Designing an antibody Fv against an archaeal nucleotide pyrophosphohydrolase

A tryptophan with a run of glutamates just along its helix is the landmark of this site on the target, a nucleotide pyrophosphohydrolase from Archaea.

Target sequence: MDLKYIQEKMKELYYVKDSERGVYATFTWLVEEVGELAEALLSKNKDSLEEELADVLAWTVSVANLVGIDLEEALRKKYHI

Starting antibody: VH: EVQLQQSGAELVKPGASVKLSCTASGFNSIGADFHWVKQRPEQGLEWIGRILQLDSKTKYDPKFQGKATITADTSSNSAYLQLSSLTSEDTAVYYCSRDGKFVPLAYWGQGTLVTVSA VL: DIQMTQSPSSLSASLGGKVTITCKASQDVRKFVAWYQHKPGKGPRLLIHYSSMSLPGIPSRFSGSGSGRDYSFSISNLEPEDIATYYCLQYLSGATFGGGTKLEIK

Every structure and outcome here is computed, by comparing predicted complexes, and none is measured. Numbering runs sequentially along each chain and follows no antibody scheme. Binder residues are marked heavy or light, and the incumbent is the best design so far.

At the start, the first heavy loop lies against target T28 and that tryptophan, W29. Heavy K101 forms salt bridges with target E33, E36, E52 and D55, while heavy F102 sits among target M10, Y14, A58 and W59. Light-chain aromatics cover target L13, V16 and K17.

1. What does heavy N28R do to binding? It strengthens predicted binding. In the first heavy loop, asparagine and arginine alike only graze target E32, though light M53 now meets target L13. A positive charge may suit the nearby glutamates, but no salt bridge appears to confirm this. The variant becomes the incumbent.

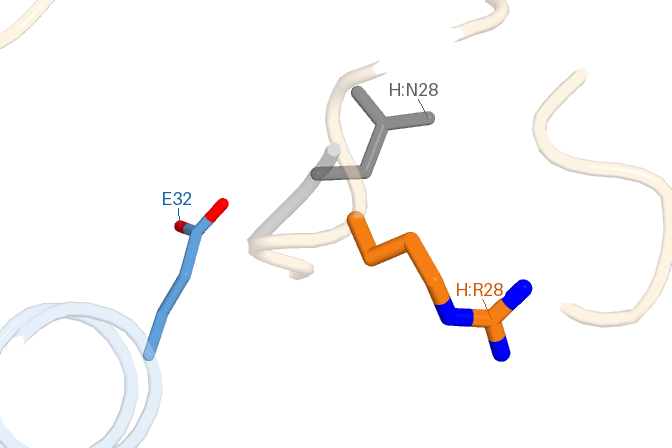
Heavy N28R beside target E32, with the old side chain in gray, the new one in orange and the target in blue. Only one of the repeated predictions is pictured each time, with dashes for its possible hydrogen bonds; a bond that most other predictions lack is treated as absent in the text.

2. Tighter or looser binding after heavy F102M + light H49V? Far looser, the prediction says, and no reliable complex emerges. The phenylalanine in the third heavy loop normally rests against target M10, Y14, A58 and W59, whereas the framework histidine only brushes target Y14. Losing the phenyl ring is the likelier cause, but neither mutation is tested alone. The incumbent stays.

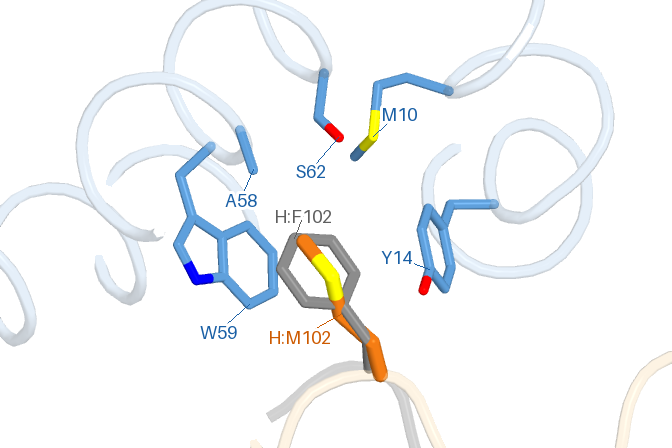
Heavy F102M with target M10, Y14, A58, W59 and S62.

3. Hypothetically, would heavy F27Y + heavy G31R make this binder worse or better? Much worse in the model, which cannot settle on a placement. In the incumbent's first heavy loop, F27 leans on target E32, and the G31 backbone hydrogen-bonds to target T28 and W29. So close an approach probably leaves no room for arginine, although the tyrosine may share the blame. Both are dropped.

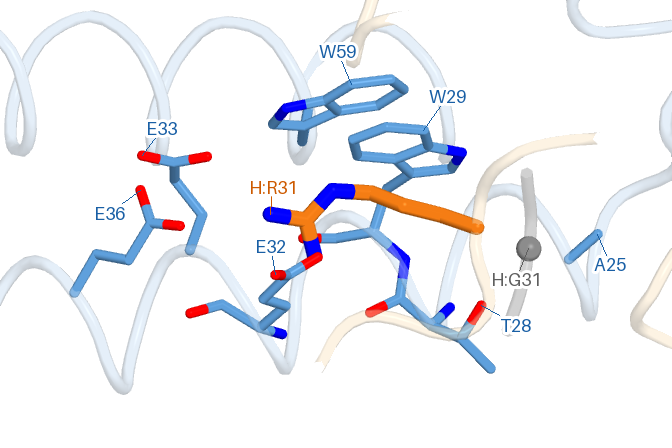
Heavy G31R, laid onto the earlier design's pose, with target residues including A25, T28 and W29.

4. Does the heavy F27M + light Y91R variant still hold onto the target as well as before? No, it is predicted to hold far less well, with no dependable bound structure. Heavy F27 ordinarily contacts target E32. Light Y91, in the third light loop, lies against target K17 and makes a backbone hydrogen bond to it. Arginine could repel that lysine, though its effect is not isolated. Neither mutation is kept.

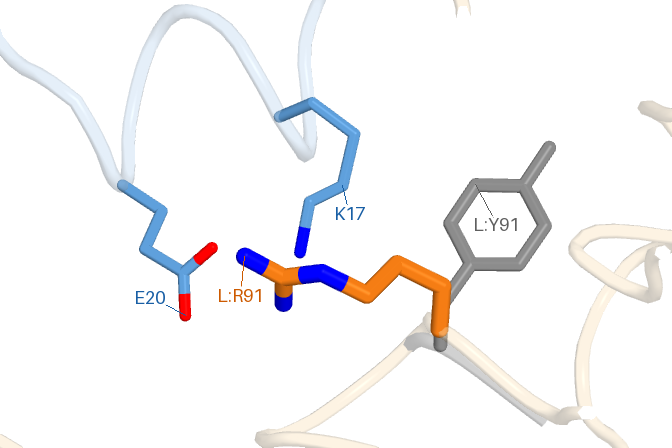
Light Y91R with target K17 and E20.

5. Does heavy D33Y leave the target bound more firmly than the incumbent does? Yes, more firmly, as modelled. The aspartate in the first heavy loop has no lasting target contact, while tyrosine just reaches target E20 and R21. Light L92 gains a backbone hydrogen bond to target K17, although heavy R50 now sits near that like charge. Heavy S29 loses its packing on target W29, as does heavy L52 on target R21. Removing an acid near target E20 may help, but these mixed changes offer no clear explanation. This is the new incumbent.

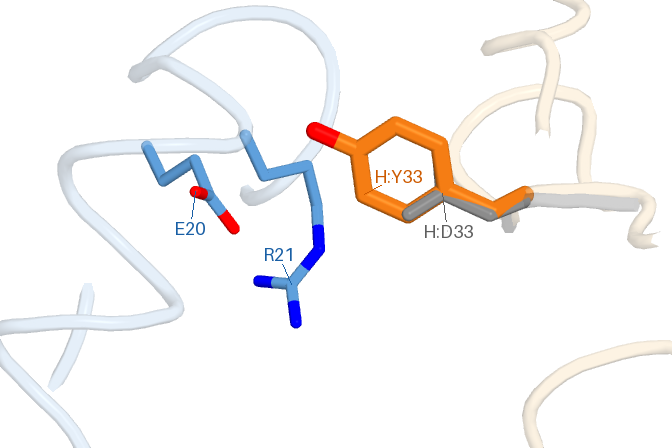
Heavy D33Y with target E20 and R21.

6. What does light R30E + light Y91R do to binding? It greatly weakens predicted binding and leaves the antibody's position uncertain. Light R30, in the first light loop, only skims target V16, while light Y91 engages target K17. Since trial 4 also contains light Y91R, suspicion falls on placing arginine against lysine, without proof. The incumbent is unchanged.

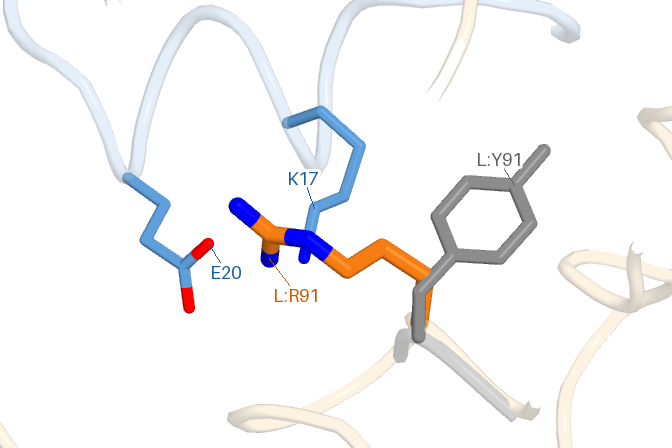
Light Y91R, laid onto the earlier design's pose, with target K17 and E20.

7. Tighter or looser binding after heavy S29W + heavy L54G? Looser, by prediction. The serine hydrogen-bonds to target T28 and rests on target E32, but the bulky tryptophan hardly reaches T28. In the second heavy loop, glycine gives up the leucine's contact with target Y24 and A25. Heavy F27 also leaves target W29. New contacts from heavy Y33 and L52 around target E20 and R21 apparently fail to compensate, and the pair is discarded.

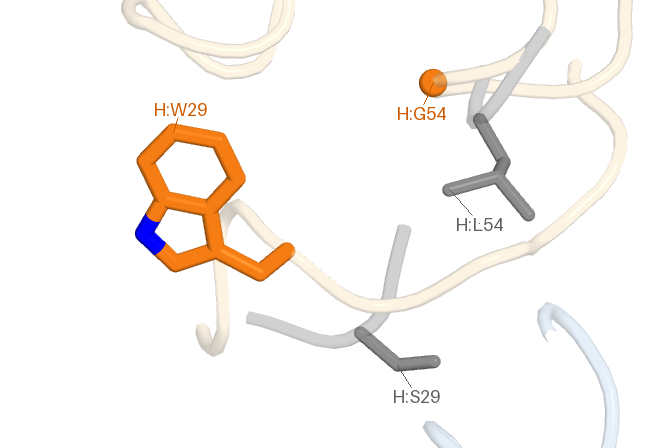
Heavy S29W + heavy L54G, with the old binder laid onto the new pose.

8. Would heavy G31P + light R30G make binding worse or better? Far worse, as computed, with no trustworthy arrangement of the complex. Proline lacks an amide hydrogen and restricts the backbone, so it could disrupt the glycine's hydrogen bonds to target T28 and W29. Light R30 has only a faint contact with target V16 to lose, yet its removal may also matter. The incumbent stands.

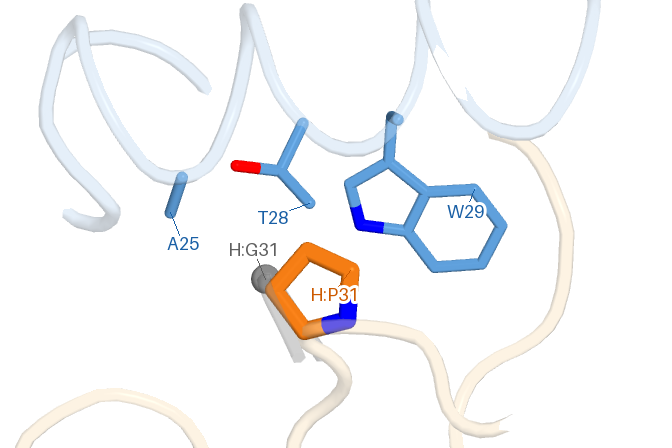
Heavy G31P with target A25, T28 and W29.

9. Does the heavy G31A variant hold on as well as before? No, it is expected to hold less well. Alanine presses against target T28 and W29, keeping the backbone hydrogen bond to W29 but losing the one to T28. Heavy S29 lets go of target T28 and E32, and heavy L52 of target A25. Even a methyl group seems to nudge the neighbours away. The incumbent keeps its glycine.

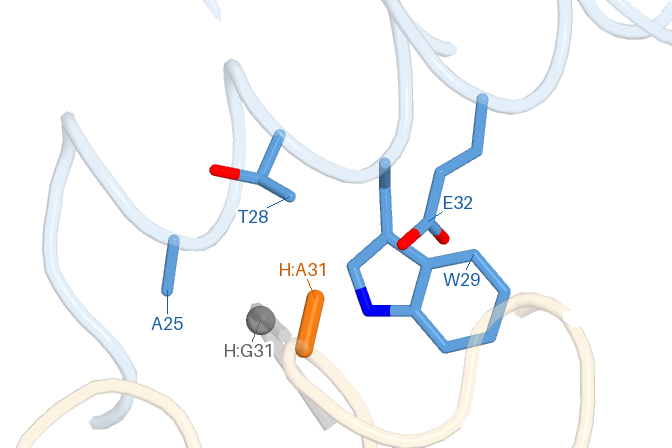
Heavy G31A with target A25, T28, W29 and E32.

10. Is the target bound more firmly after heavy Y33Q + heavy F102L? No, much less firmly in the prediction, which finds no convincing fit. The pair removes both the tyrosine bordering target E20 and R21 and the ring lodged among target M10, Y14, A58 and W59. Leucine may fill that pocket poorly, but the two effects cannot be separated. Neither carries forward.

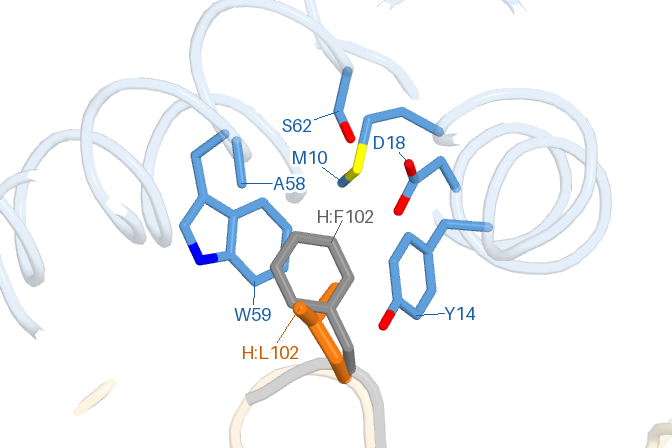
Heavy F102L with target M10, Y14, D18, A58, W59 and S62.

11. What does heavy L52R do to binding? It sharply weakens modelled binding. This position in the second heavy loop trades nonpolar contact with target A25 for a hydrogen bond to the backbone of target R21. That exchange hardly explains so large a loss, though crowding a positive charge near the target's arginine may contribute. Leucine stays.

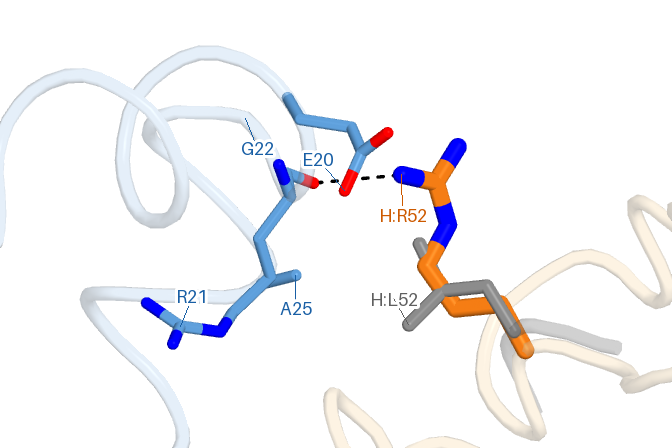
Heavy L52R with target E20, R21, G22 and A25.

12. Tighter or looser binding after heavy L54I? Neither, really, in the prediction. Leucine lies against target Y24 and A25, whereas isoleucine only grazes target A25 and T28. Heavy S29 regains contact with target W29, perhaps balancing the loss. The incumbent is retained.

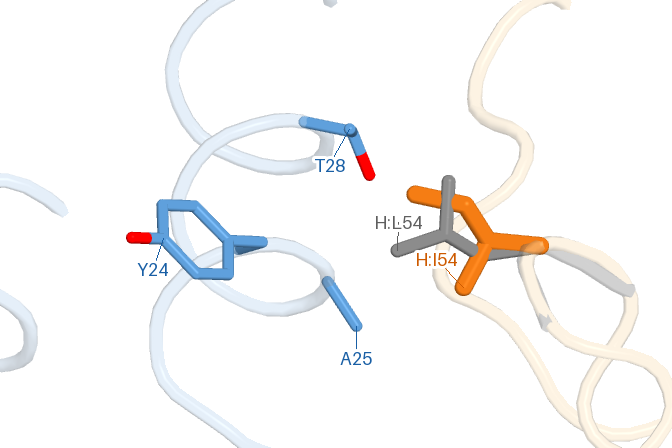
Heavy L54I with target Y24, A25 and T28.

13. Hypothetically, would heavy F27L make the binder worse or better? Neither, as computed. Leucine keeps the phenylalanine's contact with target E32 but loses target W29, which heavy S29 picks up. An aromatic ring seems dispensable here, but the mutation is not adopted.

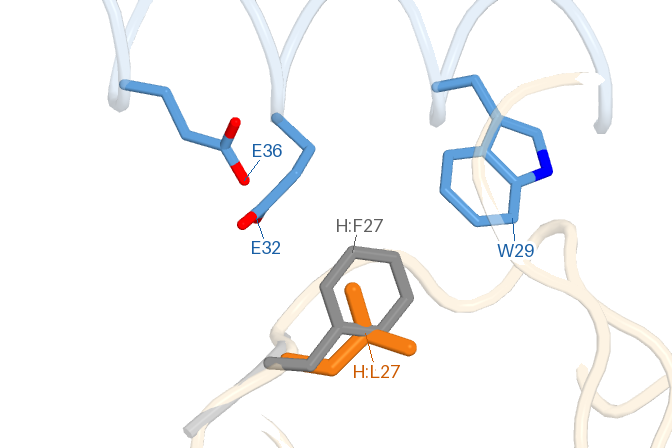
Heavy F27L with target W29, E32 and E36.

14. Does the heavy G31A + heavy F102R variant still hold onto the target as well? Yes, and it is predicted to hold even better. Arginine gives up target M10 but still lies against target Y14 and W59. It adds a salt bridge to target D18 and hydrogen bonds to target S62 and the A58 backbone. Alanine contacts target A25, T28 and W29, with much the same losses as in trial 9, while heavy S29 gains a hydrogen bond to target E32. Alanine alone sets this same incumbent back, so the gain points to arginine, whose charged tip probably satisfies polar groups that phenylalanine, methionine and leucine cannot. Both mutations enter the incumbent.

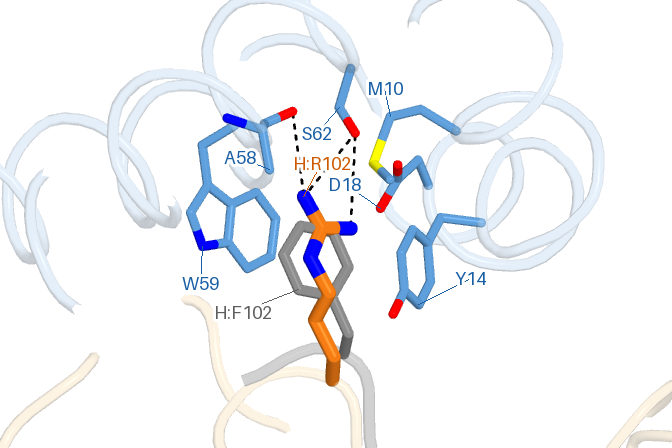
Heavy F102R with target M10, Y14, D18, A58, W59 and S62.

15. Does heavy R50K + heavy P104D leave the target bound more firmly than the incumbent does? Yes, more firmly, according to the model. In the second heavy loop, lysine preserves the salt bridge to target E20 and remains near the like charge of target K17. In the third, aspartate replaces a proline with no stable target contact and forms a salt bridge to that same K17. Heavy L52, light Y91 and light L92 gain packing on target R21, K17 and V16 respectively, while heavy A32 leaves target W29. The new charge pair plausibly helps, though neither mutation is tested alone. Both are kept.

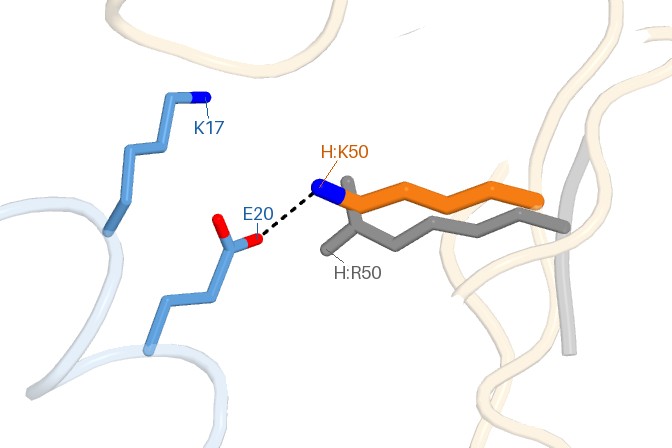
Heavy R50K with target K17 and E20.

The best design overall carries heavy N28R + G31A + D33Y + R50K + F102R + P104D with an unchanged light chain. It is predicted to bind far better than the start, and its interface is modelled with confidence.

Final antibody: VH: EVQLQQSGAELVKPGASVKLSCTASGFRSIAAYFHWVKQRPEQGLEWIGKILQLDSKTKYDPKFQGKATITADTSSNSAYLQLSSLTSEDTAVYYCSRDGKRVDLAYWGQGTLVTVSA VL: DIQMTQSPSSLSASLGGKVTITCKASQDVRKFVAWYQHKPGKGPRLLIHYSSMSLPGIPSRFSGSGSGRDYSFSISNLEPEDIATYYCLQYLSGATFGGGTKLEIK

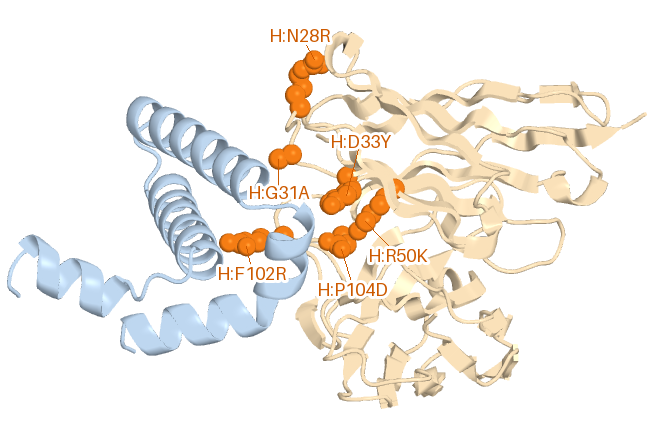
The whole final complex, with the target pale blue, the binder pale orange and side chains that differ from the start as orange spheres.

For this target, the predictions favor a third heavy loop with well-placed charges. Heavy K101, never varied, meets target E33, E36 and D55. Heavy R102 runs past target Y14 and W59 to reach D18. Heavy D104 and K50, introduced together, pair with target K17 and E20. In the first heavy loop, R28 and Y33 each help despite slight direct contact.

Around these charges, the predictions favor a small residue at heavy 31 against target T28 and W29, serine at heavy 29, leucine at heavy 52 and tyrosine at light 91. Heavy 27 accepts phenylalanine or leucine, and heavy 54 leucine or isoleucine. They argue directly against arginine at heavy 52. On the weaker evidence of paired mutations, they also discourage arginine or proline at heavy 31, arginine at light 91, methionine or leucine at heavy 102, and tryptophan at heavy 29 combined with glycine at heavy 54.